Designing a minibinder against a Mediterraneibacter DUF2513 protein

The starting design is a 66-residue minibinder that sets two helices against its target, a DUF2513 domain-containing protein from Mediterraneibacter.

Target sequence: MKLNLNCIRDILLTLSEKLIPDESGYIVPLSPSEFSESELSQYEKNEVMYWIRKLMDEGIIIKGKKYVDSPLPLIKDISMAGYQFIEATEKPSAWNTIKPKLSEIAISSVTTLINAVISLTVS

Starting design: SQQQEEEDVRRAEETFNDLVHQHNLDFMAWKSGKMSEADFKIAKAQYEEKVAAQRAKHLATKRAYQ

This is the structural model for those sequences.
Amino acid sequence: MKLNLNCIRDILLTLSEKLIPDESGYIVPLSPSEFSESELSQYEKNEVMYWIRKLMDEGIIIKGKKYVDSPLPLIKDISMAGYQFIEATEKPSAWNTIKPKLSEIAISSVTTLINAVISLTVS
Amino acid sequence: SQQQEEEDVRRAEETFNDLVHQHNLDFMAWKSGKMSEADFKIAKAQYEEKVAAQRAKHLATKRAYQ
């Protein structure tokens, strides 16, 4: 699977819109299958699930409980690094400036991508 | 007691997790053709009602321990 910068950004941006704390500060976890199919239908579901898994594996998405009859754990939260990435990329003009600079960097993981973006926006 | 408060919070979070999981199972059943859209809409409405009730209970529990 090739690194899909737009898909990864759209996952994190859309998650930040859905993971809203209530009055007690609690966030109800999300179903990855429903999220992938209902919120990111411009991408293939299996591709979105793949990037969610990678983001979970590297701690960018905070995984919740894993049930034996579900393909991924529930989505519990986004890490601080994930929120920093979101802040750096949420404006389309900022994202369009950042993407060409990323092509100059050897990016082998979602962690490397996230850290590269944060580094480019913090002087 | 602080132990009772911590147990109440854990039980509430466990209930949220189970509700979301059951909803995920219902969603997958609908999309795979094992559940009709009409039945899924009923199940989803019940899920939303249960989540709202659990949010209200969780908030009341937190306020009682302040």
């Amino acid at each position: 699977m090739k690194l899909n910068l737009n898909c990864i950004r759209d996952i994190l941006l859309t998650l930040s819109e859905k993971l809203i704390p209530d009055e007690s500060g609690y966030i109800v976890p999300l179903s990855p299958s429903e999220f992938s199919e209902s919120e990111l239908s411009q991408y293939e579901k299996n591709e979105v699930m793949y990037w969610i898994r990678k983001l979970m594996d590297e701690g960018i998405i905070i995984k919740g409980k894993k049930y034996v009859d579900s393909p991924l754990p529930l989505i519990k939260d986004i890490s601080m690094a994930g929120y920093q990435f979101i802040e750096a990329t949420e404006k389309p003009s900022a994202w369009n400036t950042i993407k060409p600079k990323l092509s100059e960097i050897a990016i082998s993981s979602v962690t490397t991508l996230i850290n590269a973006v944060i580094s480019l926006t913090v002087s | 007691s602080q132990q009772q408060e911590e147990e109440d919070v854990r039980r509430a979070e466990e209930t949220f997790n189970d509700l979301v999981h059951q909803h995920n199972l219902d969603f997958m059943a609908w999309k795979s053709g094992k559940m009709s859209e009409a039945d899924f809409k009923i199940a989803k409405a019940q899920y939303e009602e249960k989540v709202a009730a659990q949010r209200a209970k969780h908030l009341a529990t937190k306020r009682a321990y302040q």

Every structure and binding effect described here is predicted by computation rather than measured.

Helix 1 supplies most of the interface. Binder E13 and F16 rest on target Y26, binder N17, D18 and H21 gather around target Y67, and binder V20 lies against target P29, L30 and L74. Farther along, binder H23, N24, F27, M28 and K31 follow the target from S31 into the helix bearing S33, E34 and E37. Helix 2 meets an acidic loop, where binder R55 and R63 form salt bridges with target D22 and E23.

Each candidate mutates the incumbent, the best binder so far, and is compared with it.

1. Rank D18A against the incumbent: which should bind the target more strongly? Prediction: the incumbent, by a wide margin. Binder D18, on helix 1, hydrogen bonds with target Y67 through both backbone and side chain. Alanine has no carboxylate, and the candidate cannot be placed reliably on the target. The side-chain bond may therefore be an important anchor.

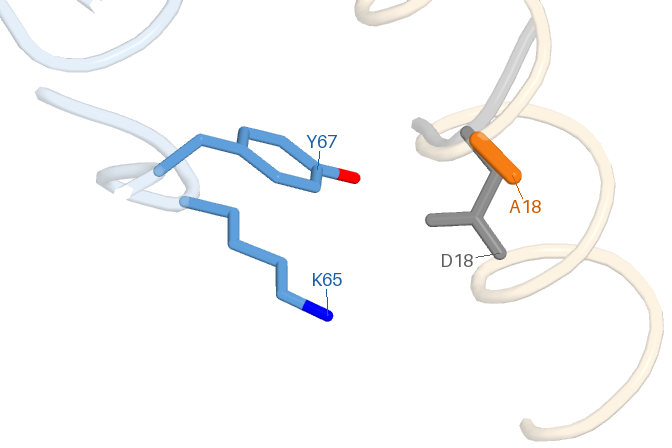
D18A is laid onto the incumbent's pose near target K65 and Y67, with the old side chain gray, the new one orange and target residues blue. Throughout, dashed lines are the polar contacts of just the one model drawn; a bond that most other predictions lack is treated as absent in the text.

2. Is L25Y an upgrade over the incumbent for binding? Prediction: no, a large downgrade. Binder L25, on helix 1, only grazes target D69, yet with tyrosine there no dependable pose emerges. The bigger ring may be hard to accommodate, though so faint a contact does not explain so large a loss.

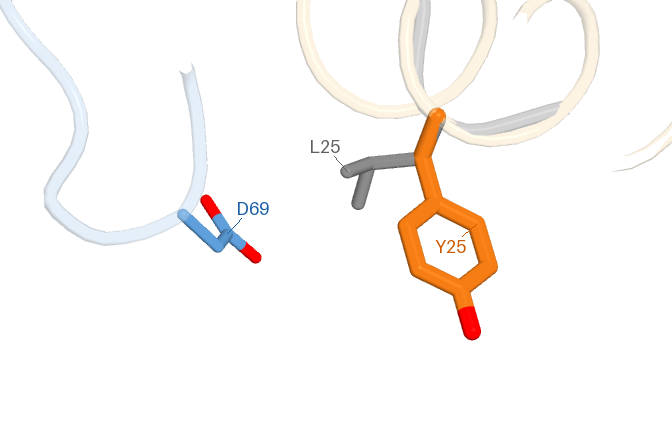
L25Y is overlaid on the incumbent's pose beside target D69.

3. Do F27M and R55W together make this a weaker binder? Prediction: yes, a much weaker one. Binder F27, on helix 1, lies across target S33, E34 and E37, while binder R55, on helix 2, pairs with target D22. The candidate gives up both the phenyl ring and the charge, and its placement becomes uncertain. This pair cannot show which change does the damage.

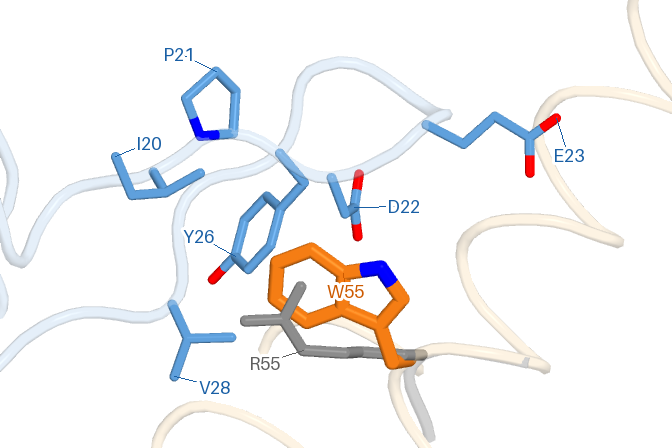
R55W is overlaid on the incumbent's pose near target D22, E23, Y26 and V28.

4. Is the interaction with the target likely to be reinforced by R55M? Prediction: no, it is likely to be badly undermined. Methionine keeps a long, flexible side chain on helix 2 but cannot form arginine's salt bridge to target D22, and no convincing pose remains. This mutation stands alone, so it suggests that the charge at binder position 55 matters.

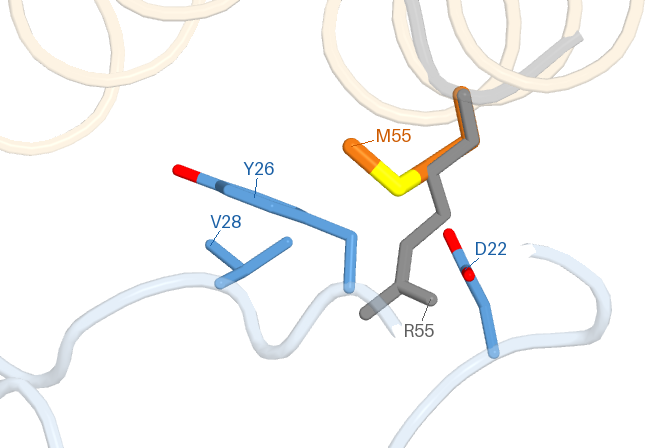
R55M is set on the incumbent's pose near target D22, Y26 and V28.

5. Rank L25P against the incumbent: which should bind more strongly? Prediction: the incumbent, by far. Leucine's light touch on target D69 is little to lose, but the candidate has no trustworthy placement. Proline lacks the amide hydrogen that a helix uses, so it plausibly distorts helix 1 in the middle of its binding stretch.

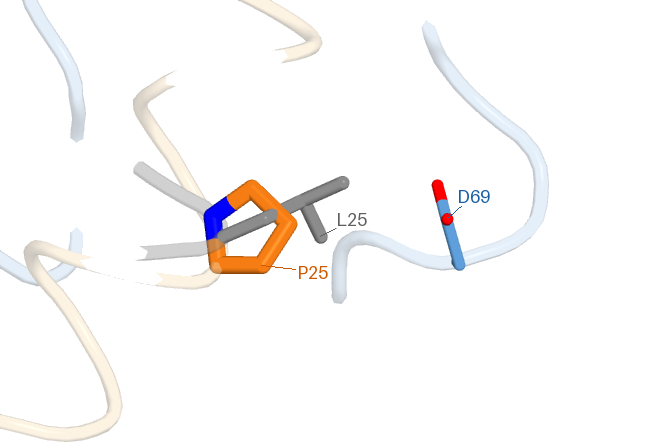
L25P is set on the incumbent's pose beside target D69.

6. Is E13M with L59Y an upgrade for binding? Prediction: no, a steep downgrade. Binder E13, on helix 1, leans on target Y26, and binder L59, on helix 2, on target E23 and S24. One mutation removes a charge and the other adds a bulky ring. With no reliable pose to inspect, neither can be singled out.

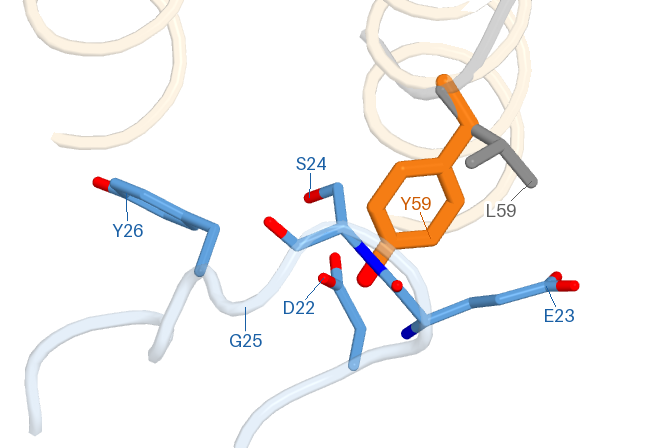
L59Y is overlaid on the incumbent's pose along target residues D22 to Y26.

7. Does R63K make this a weaker binder? Prediction: yes, far weaker. Binder R63, near the end of helix 2, forms a salt bridge with target E23. Lysine keeps the positive charge, yet the candidate finds no well-defined position. Arginine's longer reach and broad guanidinium group may be what this pairing needs.

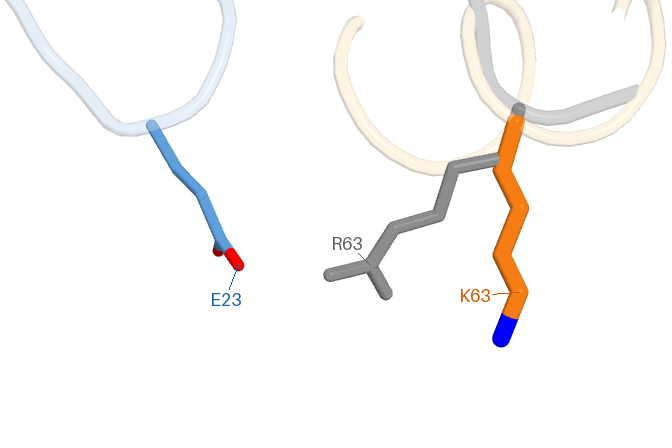
R63K is laid onto the incumbent's pose next to target E23.

8. Is the interaction likely to be reinforced by H58T? Prediction: yes, likely reinforced. Binder H58, on helix 2, brushes target S24 and Y26, whereas threonine brushes only S24. A smaller residue may let the helix settle more comfortably against this loop, but the contacts offer no clear cause. H58T is carried forward in the new incumbent.

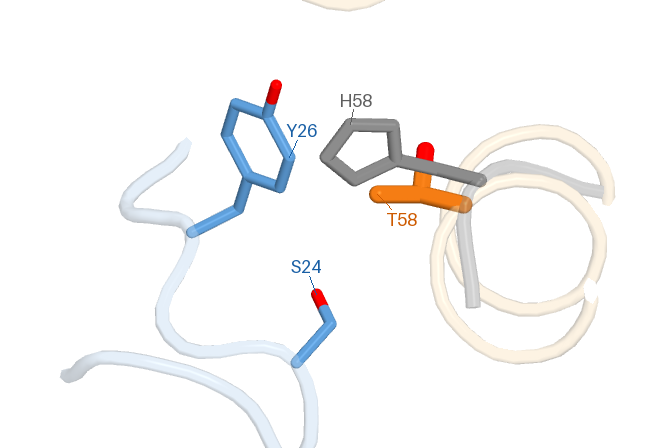
H58T is shown with target S24 and Y26.

9. Rank F27S against the incumbent: which should bind more strongly? Prediction: the incumbent, by a long way. The ring of binder F27 now rests on target E34 and E37, and serine leaves the candidate without a credible pose. Glutamates have nonpolar stems that a ring can cover, and serine is probably too small and polar to do so.

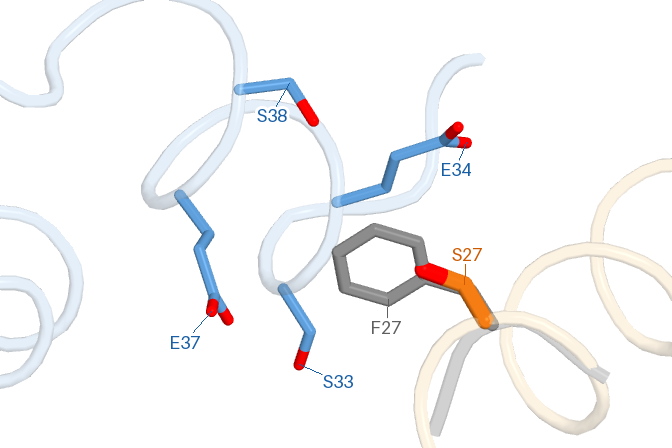
F27S is overlaid on the incumbent's pose near target S33, E34, E37 and S38.

10. Is F27M by itself an upgrade for binding? Prediction: no, a major downgrade. Methionine is sizeable and hydrophobic, but when it replaces the ring over target E34 and E37, the placement is again uncertain. Hydrophobicity alone seems insufficient here, which points to the flat, rigid shape of phenylalanine.

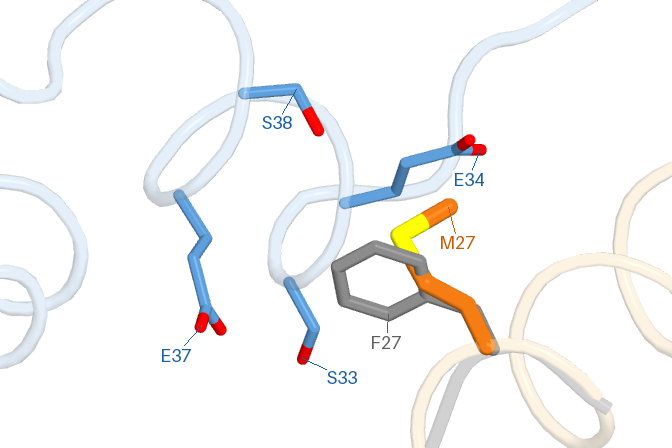
F27M is set on the incumbent's pose near target S33, E34, E37 and S38.

11. Does L25F make this a weaker binder? Prediction: yes, much weaker. Phenylalanine skims target D69 just as leucine does, so the contacts leave the loss unexplained. With tyrosine and proline also faring poorly, leucine appears to suit binder position 25, perhaps because it favors a helix without adding a ring's bulk.

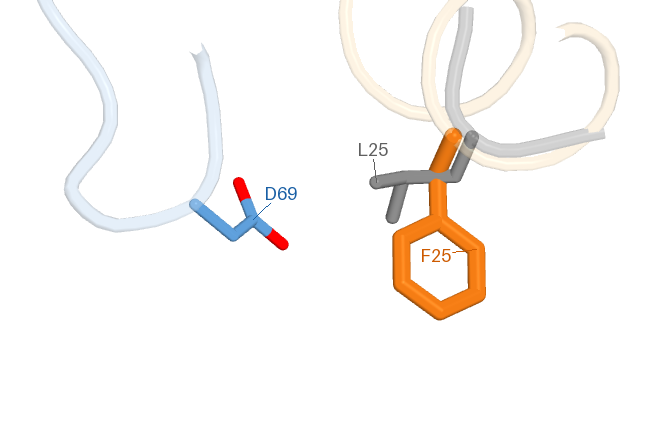
L25F is shown beside target D69.

12. Is the interaction likely to be reinforced by E13K with F27I? Prediction: no, it is likely to be severely undermined. Binder position 13 stays against target Y26 despite the reversed charge. At position 27, isoleucine keeps the contact with target E34 but loses E37. That fits the apparent need for a ring, although E13K may share the blame.

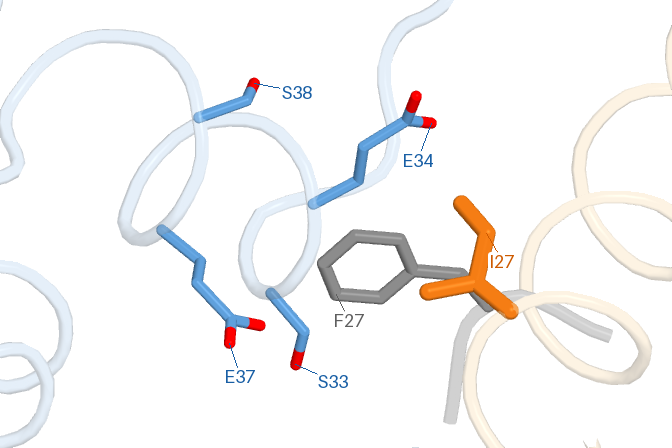
F27I is shown with target S33, E34, E37 and S38.

13. Rank F16I against the incumbent: which should bind more strongly? Prediction: the candidate appears stronger. Binder F16, on helix 1, contacts target Y26 and V28, while isoleucine contacts only Y26. Binder R55 now lies against target V28, and binder K62 loses a hydrogen bond to the backbone of target S24. The smaller side chain may leave room for the arginine to sit closer. F16I joins H58T in the incumbent.

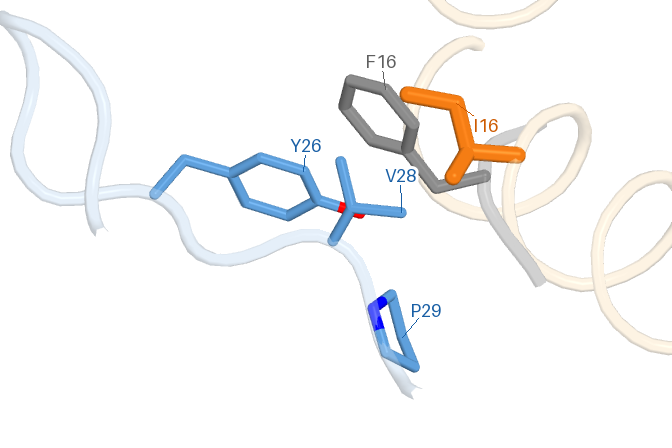
F16I is shown with target Y26, V28 and P29.

14. Is R11E with N24E an upgrade for binding? Prediction: yes, an upgrade. Both sit on helix 1, where position 11 makes no lasting target contact before or after. At position 24, glutamate keeps asparagine's contacts with target S31, P32 and the backbone of S33. It trades a hydrogen bond to target S70 for one to S33, which it also presses against. A carboxylate accepts hydrogen bonds well from serine hydroxyls, making this a plausible source of the gain, but neither mutation is tested alone. Both are carried forward.

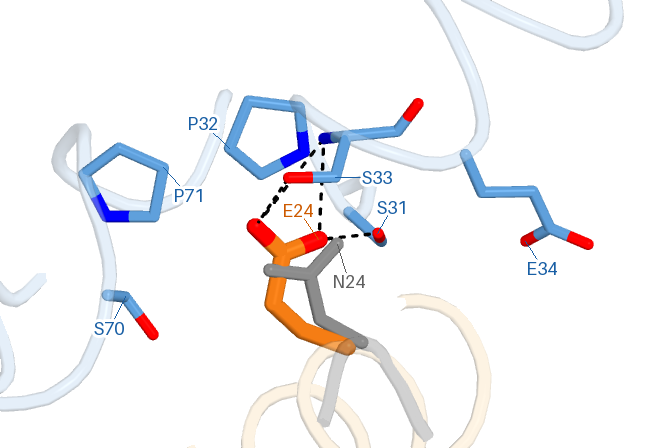
N24E is shown with target S31, P32, S33 and S70.

15. Does L59F make this a weaker binder? Prediction: yes, weaker. Either side chain rests on target E23, but with phenylalanine, nearby binder R55 loses its hydrogen bond to target S24 and its contact with target Y26. The ring may shift how helix 2 meets the loop, at its neighbor's expense.

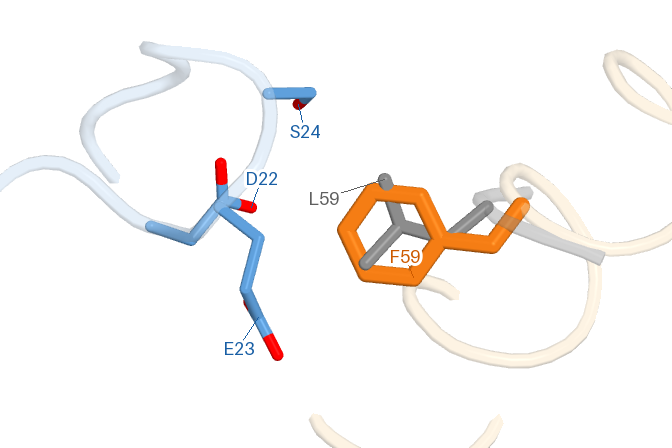
L59F is shown with target D22, E23 and S24.

16. Is the interaction likely to be reinforced by H21S with F40L? Prediction: no, likely undermined. On helix 1, serine still touches target Y67 but lacks histidine's hydrogen bonds to target D69 and S70. On helix 2, leucine gives up a glancing contact with target E34. Elsewhere, binder I16 regains a contact with target Y26, while binder K31 stops resting on target E37. The missing hydrogen bonds are a reasonable suspect, though the two mutations cannot be separated.

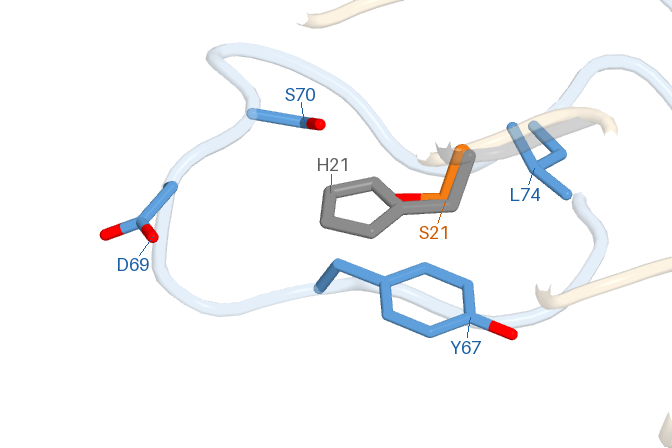
H21S is shown with target Y67, D69, S70 and L74.

17. Rank E24W against the incumbent: which should bind more strongly? Prediction: the incumbent. Tryptophan spreads over target S31, S33, D69, S70 and P71 but makes none of glutamate's hydrogen bonds. Binder I16 gains contact with target Y26, and binder N17 and D18 engage target K65, the latter through a salt bridge. Meanwhile binder V20 leaves target L30, binder H21 loses its bond to target S70, and binder L25 leaves target D69. Well-placed polar bonds seem to be worth more here than broad coverage.

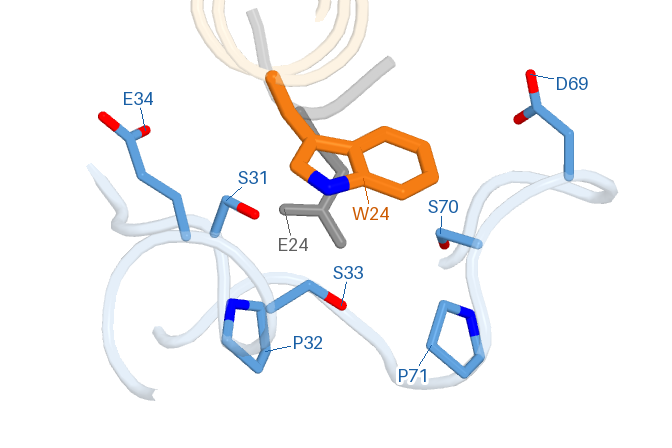
E24W is shown with target S31, S33, D69, S70 and P71.

The best design overall is candidate 14, which carries R11E, F16I, N24E and H58T. It is predicted to bind far better than the start, and its interface is modelled with confidence.

Final design: SQQQEEEDVREAEETINDLVHQHELDFMAWKSGKMSEADFKIAKAQYEEKVAAQRAKTLATKRAYQ

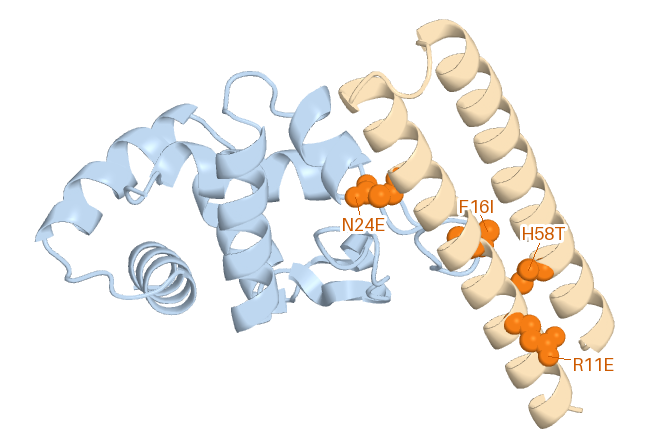
The final complex is shown with the target pale blue, the binder pale orange and the side chains that differ from the start as orange spheres.

The predictions favor a binder whose first helix combines specific hydrogen bonds with a few nonpolar contacts. They favor aspartate at binder position 18 for target Y67, and phenylalanine at 27 across target E34 and E37. Glutamate at 24 appears to suit target S31 and S33, and histidine at 21 to suit target D69 and S70, though both readings draw on paired mutations. Binder V20 supplies nonpolar contact with target P29, L30 and L74 but is never varied.

On helix 2, the predictions favor arginines at 55 and 63, facing target D22 and E23. They also prefer smaller residues near that loop, threonine at 58 and, on helix 1, isoleucine at 16. They disfavor removing the charge at 55, substituting lysine at 63, replacing leucine with an aromatic ring at 25 or 59, putting proline at 25, and exchanging the hydrogen bonds at 24 for bulk.